The target was a response regulator receiver protein from Spirosoma, possibly a single domain of it, with this sequence: METTRSLSIFILDDNPFCGTITEQHIRNLDYTDVDLFTDEETCLNQLGRRPDIIFLDYPSKSPDGLDIIRKIGRINPDIYIVVFTDQENREATVHSRKYGAFDYVVRGHDDLNKIHTVLKKIEEVMTLLELRPPGSTTLHRS

The starting binder was a nanobody (VHH) of 114 residues: DVQLQESGGGLVQAGGSLRLSCAASGSTSGFYTMGWWRQAPGKEREFVARIRSSGSTRLADSVKGRFTISIDSAENTLALQMNRLKPEDTAVYYCFAIDYGFYWGQGTQVTVSS

Co-folded model of the target and the binder:
Amino acid sequence: METTRSLSIFILDDNPFCGTITEQHIRNLDYTDVDLFTDEETCLNQLGRRPDIIFLDYPSKSPDGLDIIRKIGRINPDIYIVVFTDQENREATVHSRKYGAFDYVVRGHDDLNKIHTVLKKIEEVMTLLELRPPGSTTLHRS
Amino acid sequence: DVQLQESGGGLVQAGGSLRLSCAASGSTSGFYTMGWWRQAPGKEREFVARIRSSGSTRLADSVKGRFTISIDSAENTLALQMNRLKPEDTAVYYCFAIDYGFYWGQGTQVTVSS
Repeated sequence: METTRSLSIFILDDNPFCGTITEQHIRNLDYTDVDLFTDEETCLNQLGRRPDIIFLDYPSKSPDGLDIIRKIGRINPDIYIVVFTDQENREATVHSRKYGAFDYVVRGHDDLNKIHTVLKKIEEVMTLLELRPPGSTTLHRS
Repeated sequence: DVQLQESGGGLVQAGGSLRLSCAASGSTSGFYTMGWWRQAPGKEREFVARIRSSGSTRLADSVKGRFTISIDSAENTLALQMNRLKPEDTAVYYCFAIDYGFYWGQGTQVTVSS
């Protein structure tokens, strides 16, 4: 099934090697509007291009780990932020979600699958909130 | 299990106000987004408003300036303040929440009479 709208995706990763691998994974899933940034200020200065998604793997300068998430949200609160983390940072990951990150990906084996899953989830949410053309959607009722 | 319980619906005259509430429970990670849809008889569901965990809000054009969405994070309670109500606002209003899944409540009826 063809995508009805191409997503614009930024990657902010201070490790250019890891960032390039992430970019290649996303492009292998047929996303073509993908940009890698290795510098926070450069990435934030480009938010006028209105990316839909930012994958974030970047050291935080604040004790709570949320300074970059807050900066992105002040500029454009509609951006879906996905945070990469490792297993030692589970507490920081839960904290990030509470303060505005959409989801997280634990680095390790199967990163491509995890990236694919979170991208599909974002597309489903965008469809449900009428941010994308209508498609097949499963709804839960409590 | 995620559970959503709406309250505050009722009958009100045009120009009046109502405040809807939605109590949410069951999520261990907190909700990313909460919001409201509505459905009038014979019509498709219509997005009304959402608020993200960041505090960011979005409202449908048809309700901007009249409705306000808010959340009380201490009580995990979503609210929709509806002012200057019109007969066209008559609908069942559904609370929704997004975490790892997408959930709706059972709805509360709002009826606006002339």

The site on the target combined two helical stretches, Arg90 to Lys98 and Thr117 to Leu129, with the strand residues Tyr80 and Asp103 and loop residues including Pro77, Asp78, Phe102 and Glu130. Both chains are numbered sequentially, so nanobody positions do not follow an antibody numbering scheme. All structures and binding effects described here were inferred by computation, and none was measured.

## Variant 1: Tyr32Val

Tyr32Val, in the binder's first complementarity-determining region (CDR1), lowered predicted affinity relative to the starting design. The change replaced a broad aromatic ring with a short, branched side chain. Neither design could be placed reliably on the target, so no contact explained the difference, and the starting design remained the current lead.

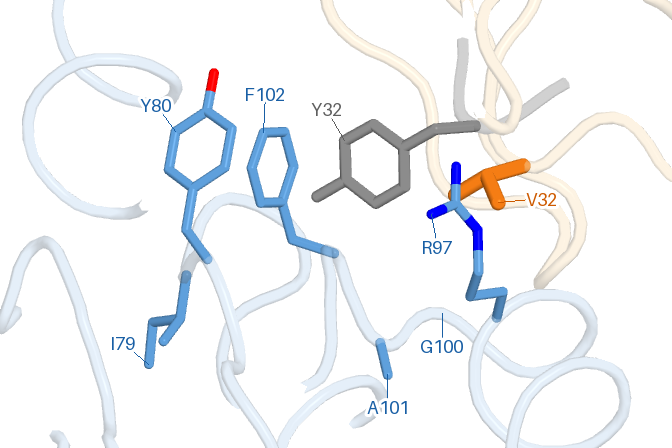
Binder change Tyr32Val, with the old side chain in gray, the new one in orange, and target residues including Tyr80, Arg97 and Phe102 in blue. These views use one predicted model apiece and draw its polar contacts as dashes; the text follows the consensus of the predictions, so the two can differ.

## Variant 2: Ser29Glu and Tyr32Val

Pairing Ser29Glu with Tyr32Val also gave lower predicted affinity than the start. A negative charge in CDR1 thus failed to make the valine worthwhile. The binding geometry was still uncertain and offered no explanation, and both changes were dropped.

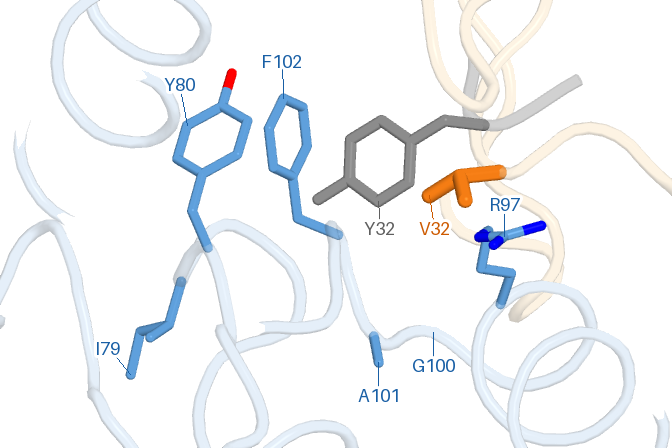
Binder change Tyr32Val in this variant, with target Tyr80, Arg97 and Phe102.

## Variant 3: Gly30Pro and Thr33Ala

With Gly30Pro and Thr33Ala, both in CDR1, the modelled interface improved, and this variant became the current lead. The binder now had a credible placement, with its Ala33 against target Leu129 and its Pro30 grazing target Arg97. Proline restricts a backbone that glycine leaves flexible, and alanine offers a leucine a small nonpolar neighbour. Either effect may have helped, but the two were not separated.

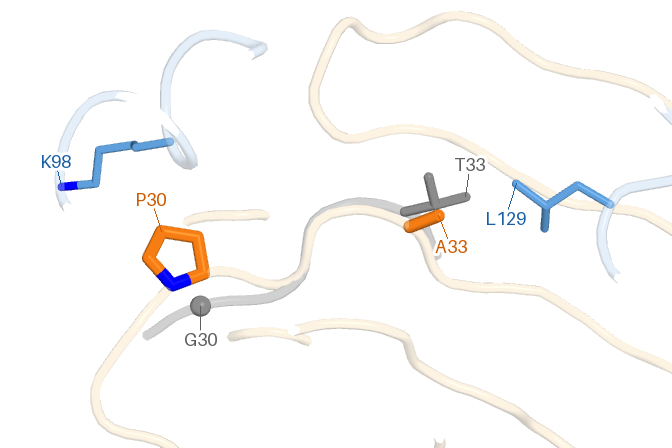
Binder changes Gly30Pro and Thr33Ala, with target Lys98 and Leu129.

## Variant 4: Tyr32Gln and Tyr100Asn

Tyr32Gln in CDR1 and Tyr100Asn in CDR3 together decreased predicted affinity sharply and were discarded. In the current lead, binder Tyr32 lay against target Tyr80, Arg97, Ala101 and Phe102, while binder Tyr100 met target Arg97 and Tyr104. With two amides in their place, the binder had no dependable position. The rings probably supplied broad packing surfaces that smaller polar groups could not replace.

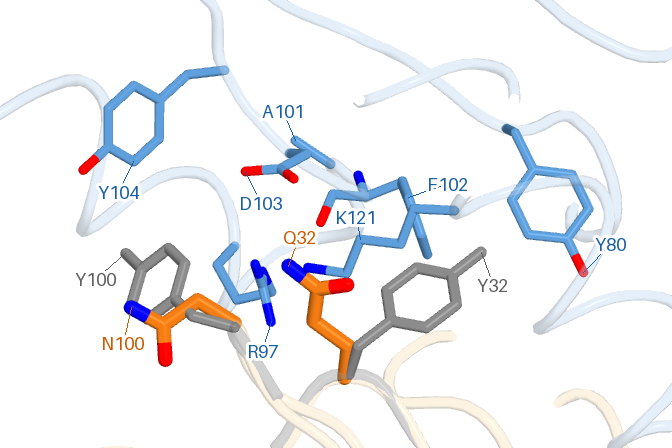
Binder changes Tyr32Gln and Tyr100Asn, laid onto the earlier design's pose, with target Tyr80, Arg97, Phe102 and Tyr104.

## Variant 5: Tyr32Phe

Tyr32Phe alone increased predicted affinity and was carried forward. The binder's ring kept its contacts with target Tyr80, Arg97 and Phe102, and exchanged target Ala101 for Val125. Because only a hydroxyl had been removed, the result suggested that this largely hydrophobic patch suited an aromatic ring without a polar tip.

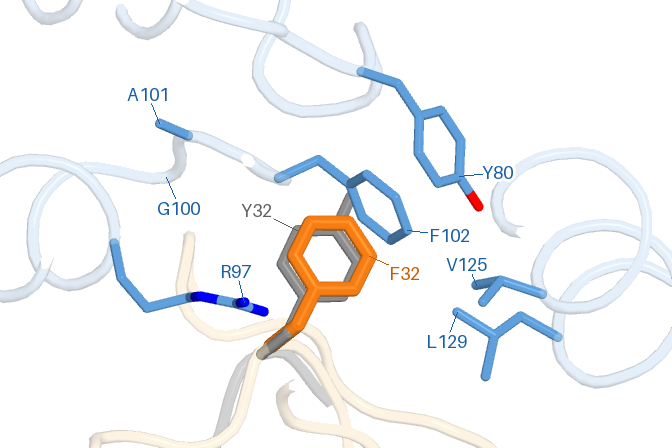
Binder change Tyr32Phe, with target Tyr80, Arg97, Phe102 and Val125.

## Variant 6: Arg58Asn

The CDR2 change Arg58Asn was expected to give a much weaker binder and was not kept. Binder Arg58 had formed a salt bridge with target Glu130, and with the shorter, neutral asparagine the whole placement became uncertain. In this version of the binder, the charge pair may have helped to fix the orientation.

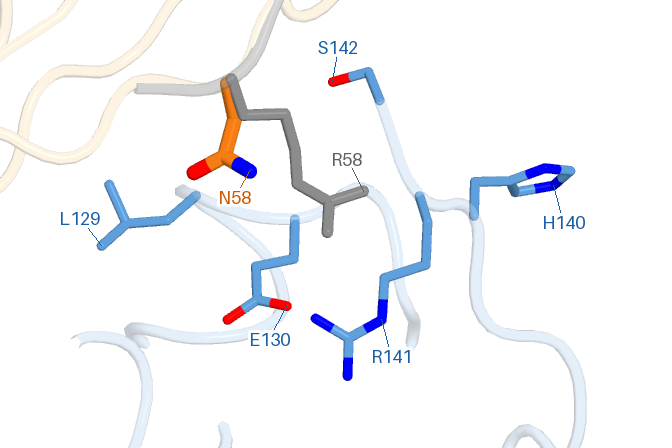
Binder change Arg58Asn, laid onto the earlier design's pose, with target residues including Leu129 and Glu130.

## Variant 7: Pro30Phe and Arg58Asp

After Pro30Phe and Arg58Asp, predicted affinity was far lower, leaving the current lead in place. Binder Pro30 had rested on target Val94 and Arg97, and binder Arg58 had paired with target Glu130, but the variant had no trustworthy geometry. Aspartate could have repelled the glutamate, while phenylalanine could have added unwanted bulk and loosened CDR1.

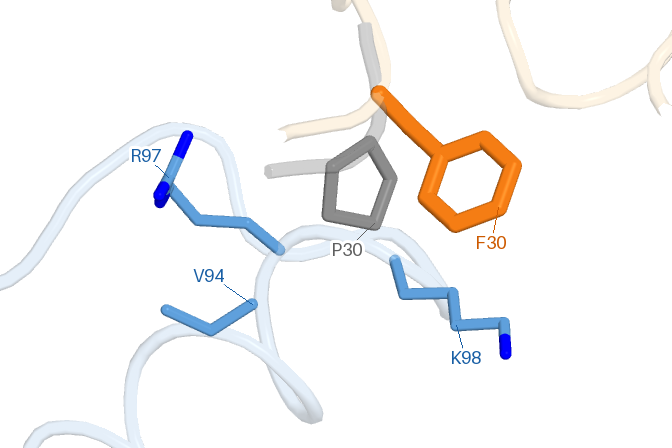
Binder change Pro30Phe, with target Val94, Arg97 and Lys98.

## Variant 8: Phe102Pro

Phe102Pro, in the binder's CDR3, improved the modelled interface and joined the current lead. The phenylalanine had covered target Glu124 and Val125, whereas the proline only brushed target Leu128, so local packing did not explain the gain. Elsewhere, binder Asp99 gained a salt bridge to target Arg97 as binder Phe32 lost contact with that arginine. Proline may have reshaped CDR3 in a way that benefited its neighbours.

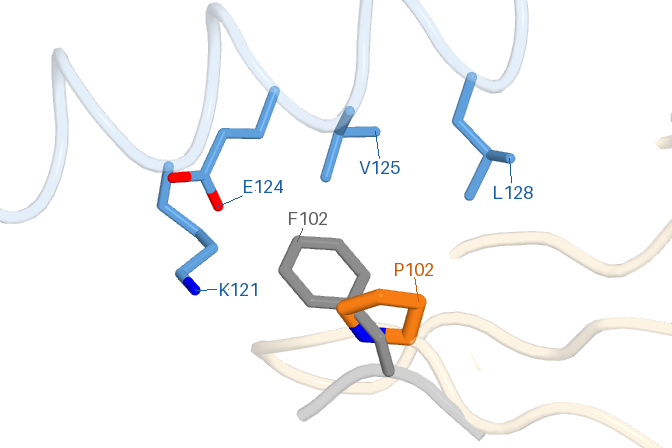
Binder change Phe102Pro, with target Lys121, Glu124, Val125 and Leu128.

## Variant 9: Arg58Lys and Phe96Ile

Arg58Lys and the CDR3 change Phe96Ile gave higher predicted affinity, and both were retained. In place of the arginine's salt bridge, binder Lys58 lay along target Glu130 and hydrogen-bonded to its backbone. Binder Ile96 kept the phenylalanine's contact with target Leu128 but gave up target Leu129.

Nearby, binder Ile98 shifted from target Leu128 to Leu129, binder Pro102 settled against target Leu128, and binder Ala33 lost target Leu129. The hydrophobic side chains may have fitted together better, although neither change could be credited alone.

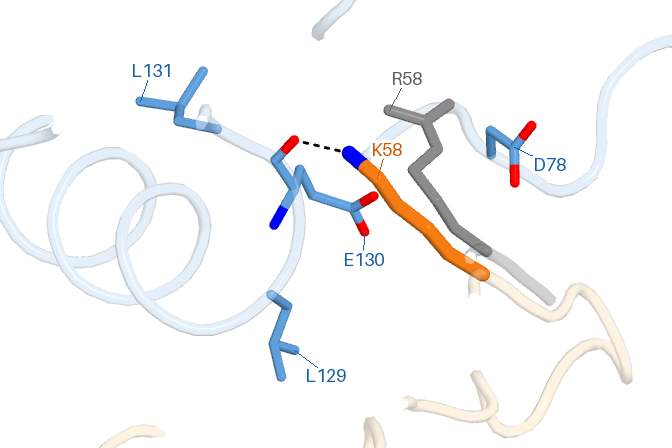
Binder change Arg58Lys, with target Asp78, Leu129, Glu130 and Leu131.

## Variant 10: Ser54Trp, Ser56Tyr, Ile96Ser and Tyr100Gln

With Ser54Trp, Ser56Tyr, Ile96Ser and Tyr100Gln, the modelled interface deteriorated greatly, and none was kept. The two CDR2 serines had sat against target Pro77, with Ser54 hydrogen-bonded to its backbone and Ser56 to target Asp78. Binder Ile96 had contacted target Leu128, and binder Tyr100 had spanned target Phe102, Asp103 and Lys121.

The variant could not be positioned with confidence. Large rings may have crowded the target loop, or the polar replacements may have cost CDR3 its packing.

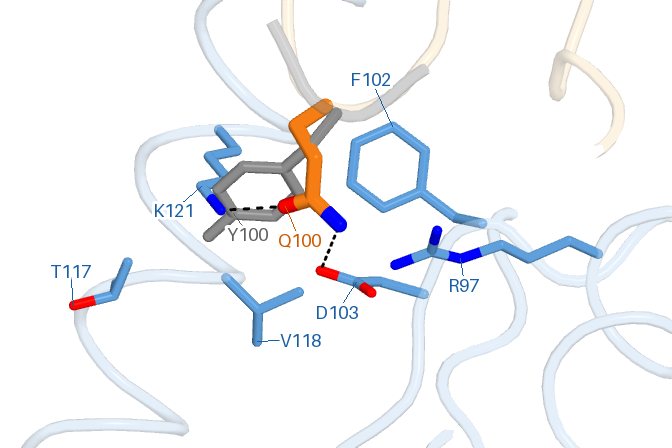
Binder change Tyr100Gln, with target Arg97, Phe102, Asp103 and Lys121.

## Variant 11: Thr28Ile and Asp99Gln

Thr28Ile and Asp99Gln caused a large decrease in predicted affinity and were set aside. In CDR1, Thr28 had lightly touched target Arg90, while Ile28 found no stable partner. Binder Asp99 had held target Arg97 through a salt bridge and a backbone hydrogen bond, but Gln99 merely skimmed target Phe102.

Binder Pro30 also lost its backbone bond to target Arg97, and binder Tyr100 left target Lys121. The looser hold around the arginine plausibly outweighed a new contact between binder Arg52 and target Asp78.

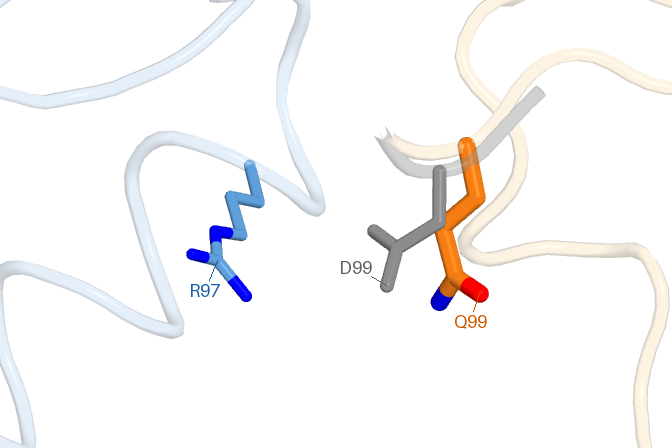
Binder change Asp99Gln, with target Arg97.

## Variant 12: Pro30Gly and Pro102Phe

Pro30Gly and Pro102Phe restored two starting residues and lowered predicted affinity, so the prolines stayed. Binder Gly30 kept only a faint contact with target Arg97, losing the proline's backbone bond to it and the packing against target Val94. Binder residue 102 moved from target Leu128 back to Glu124 and Val125.

Binder Arg52 gained contact with target Asp78, but binder Asp99 lost its salt bridge to target Arg97 and binder Tyr100 lost target Lys121. This was consistent with the prolines holding their loops in useful shapes.

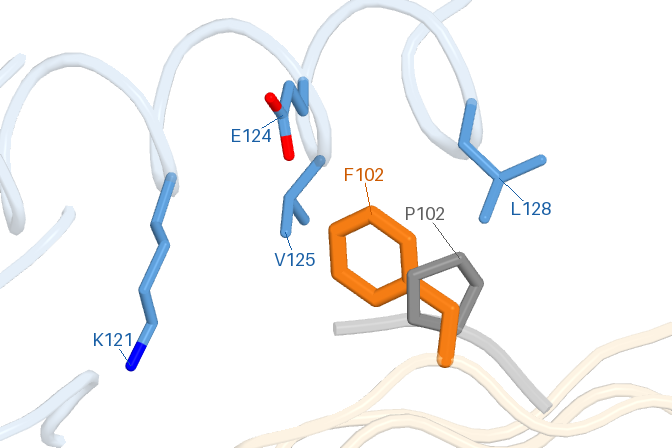
Binder change Pro102Phe, with target Lys121, Glu124, Val125 and Leu128.

## Variant 13: Ser29Leu, Lys58Asn, Ile98Val and Gly101Asn

The variant carrying Ser29Leu, Lys58Asn, Ile98Val and Gly101Asn was expected to be a stronger binder and became the current lead. Binder Leu29 lay against target Arg90 and Thr93, where serine had scarcely reached target Val94. Binder Asn101 turned a marginal contact with target Lys121 into a hydrogen bond, and binder Val98 preserved the packing against target Val125 and Leu129. Binder Asn58 hydrogen-bonded to target Glu130, replacing the lysine's packing and backbone bond.

Elsewhere, binder Phe32 and Ala33 gained target Leu129, and binder Arg50 formed a salt bridge with target Asp78, while binder Asp99 lost its bridge to target Arg97. Asparagine at position 58 had been very costly in variant 6, so its acceptance here probably depended on the surrounding sequence.

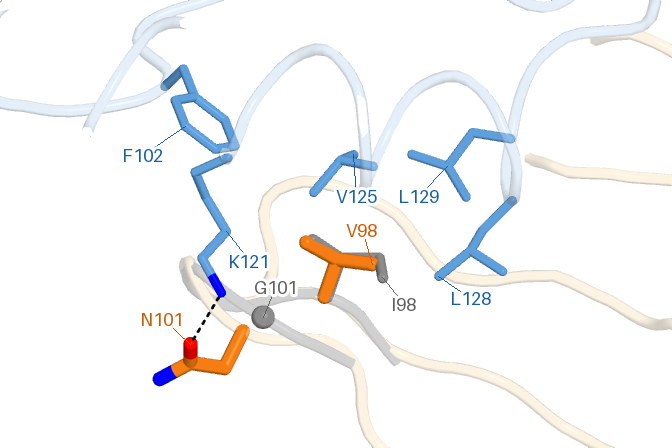
Binder changes Ile98Val and Gly101Asn, with target Lys121, Val125 and Leu129.

## Variant 14: Phe31Leu and Asp99Asn

With Phe31Leu and Asp99Asn, predicted affinity decreased, and the current lead stood. Binder residue 31 only grazed target Arg97 in either form, but Asn99 lacked the aspartate's backbone hydrogen bond to it. Binder Pro30 lost both its bond and its packing there too, and binder Leu29 lost target Thr93. A new hydrogen bond from binder Arg52 to the backbone of target Gly100 apparently did not compensate.

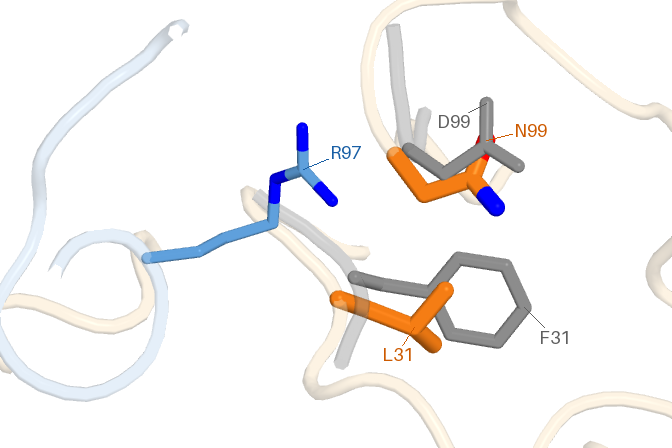
Binder changes Asp99Asn and Phe31Leu, with target Arg97.

## Variant 15: Leu29Met, Phe31Leu, Ser56Ala and Val98Phe

Leu29Met, Phe31Leu, Ser56Ala and Val98Phe gave much lower predicted affinity and were rejected. Binder Met29 kept target Thr93 but lost Arg90, and binder Leu31 remained at the fringe of target Arg97. Binder Ala56 still met target Pro77 but had no hydroxyl to bond with target Asp78. Binder Phe98 retained target Val125 and lost Leu129.

In addition, binder Thr28 lost a hydrogen bond to target Arg90, binder Phe32 traded target Ala101 and Leu129 for Val125, and binder Ile96 gained target Leu129. Lost hydrogen bonds and extra bulk at position 98 could both have contributed.

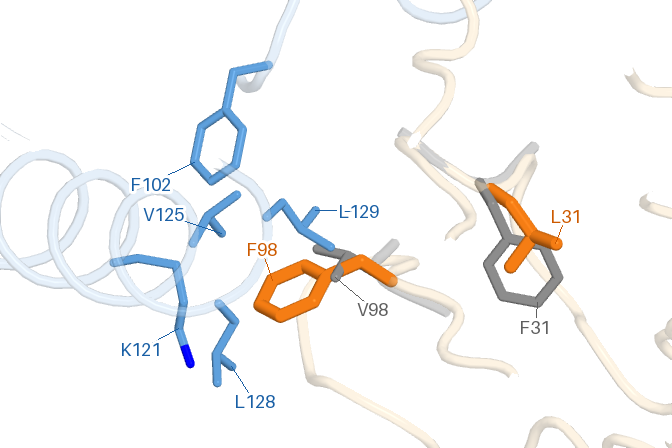
Binder changes Val98Phe and Phe31Leu, with target Phe102, Val125 and Leu129.

## Variant 16: Phe32Tyr

Phe32Tyr was expected to make a weaker binder, so phenylalanine was retained. The tyrosine kept target Tyr80, Arg97, Ala101, Phe102 and Leu129 and added target Gly100, while binder Arg52 gained a hydrogen bond to the backbone of target Pro77. These contacts did not explain the decline. The result nevertheless agreed with variant 5, and may have reflected the cost of burying a hydroxyl without a good partner.

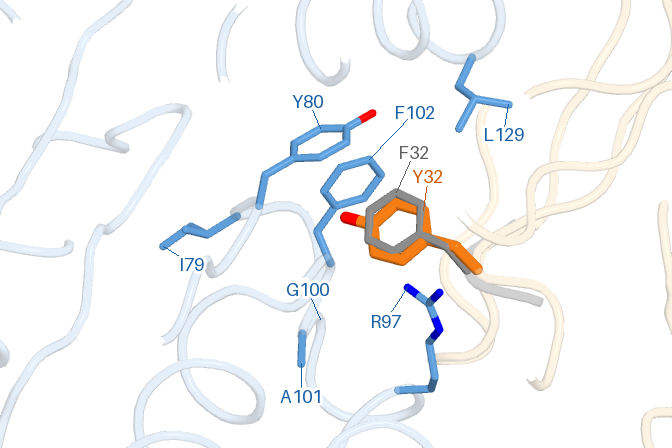
Binder change Phe32Tyr, with target Tyr80, Arg97, Gly100, Phe102 and Leu129.

## Variant 17: Pro30Lys and Val98Ala

Under Pro30Lys and Val98Ala, the modelled interface deteriorated severely, and neither was adopted. Binder Lys30 hardly reached target Arg97, giving up the proline's backbone bond and its packing against target Val94. Binder Ala98 touched target Val125 but no longer Leu129, perhaps because it was too short.

Binder Thr28 also lost a hydrogen bond to target Arg90, and binder Leu29 left target Arg90 and Thr93. In CDR2, Arg52 gained salt bridges to target Asp78 and Glu130, and Ser54 gained a backbone bond to target Asp78, but these seemingly could not offset the losses along the helices.

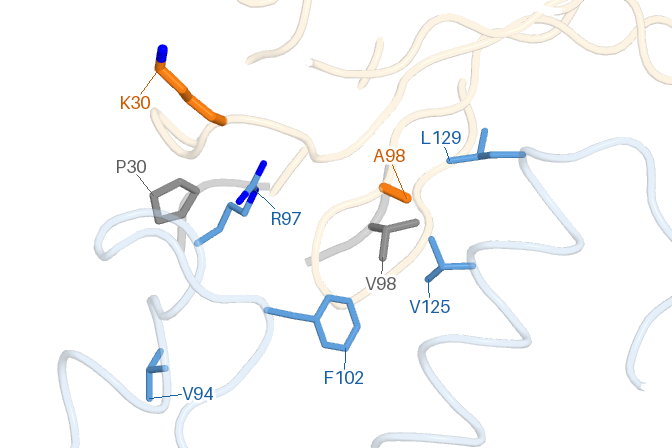
Binder changes Val98Ala and Pro30Lys, with target Val94, Arg97, Val125 and Leu129.

## The resulting design

Variant 13 was the best overall, with a confidently modelled interface and far higher predicted affinity than the start. It carried Ser29Leu, Gly30Pro, Tyr32Phe, Thr33Ala, Arg58Asn, Phe96Ile, Ile98Val, Gly101Asn and Phe102Pro, giving this sequence: DVQLQESGGGLVQAGGSLRLSCAASGSTLPFFAMGWWRQAPGKEREFVARIRSSGSTNLADSVKGRFTISIDSAENTLALQMNRLKPEDTAVYYCIAVDYNPYWGQGTQVTVSS

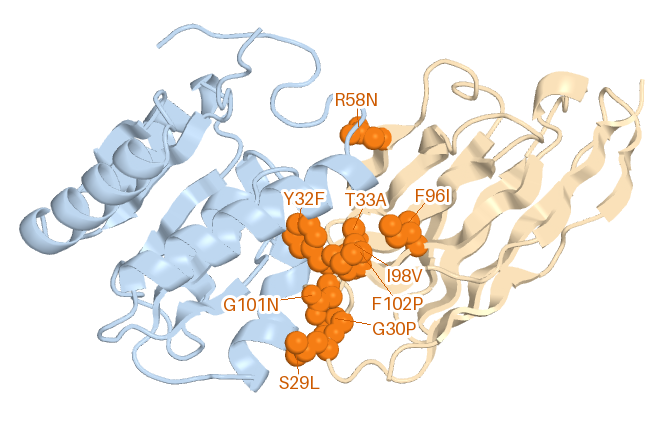
The whole final complex, with the target in pale blue, the binder in pale orange, and side chains that differ from the start as orange spheres.

The predictions favored a hydrophobic centre. Binder Phe32 met target Tyr80, Phe102 and Leu129, and its advantage over tyrosine appeared in both directions of the swap. Compact nonpolar binder residues Ala33, Ile96, Val98 and Pro102 covered target Val125, Leu128 and Leu129, supported by framework Trp37 and Phe47. Binder Leu29 and Pro30 lined the other helix, while the ring of binder Tyr100 spanned target Phe102, Asp103 and Lys121.

Around that centre, the predictions favored polar contacts. Binder Pro30, Ser53 and Asp99 made hydrogen bonds with target Arg97 that involved backbone atoms, binder Thr28 bonded to target Arg90, and binder Asn101 to target Lys121. Binder Arg50, Arg52, Ser56 and Asn58 offered positive charge or hydrogen bonds around target Asp78 and Glu130.

The predictions argued against a hydroxyl or a missing ring at binder position 32, and against assuming that asparagine at 58 would suit every background. Less certainly, because these changes came in combinations, they disfavored replacing Asp99 or either loop proline, placing an acid at 58, putting large rings at 54 and 56, using small polar residues at 96 or 100, and straying from a medium, branched side chain at 98.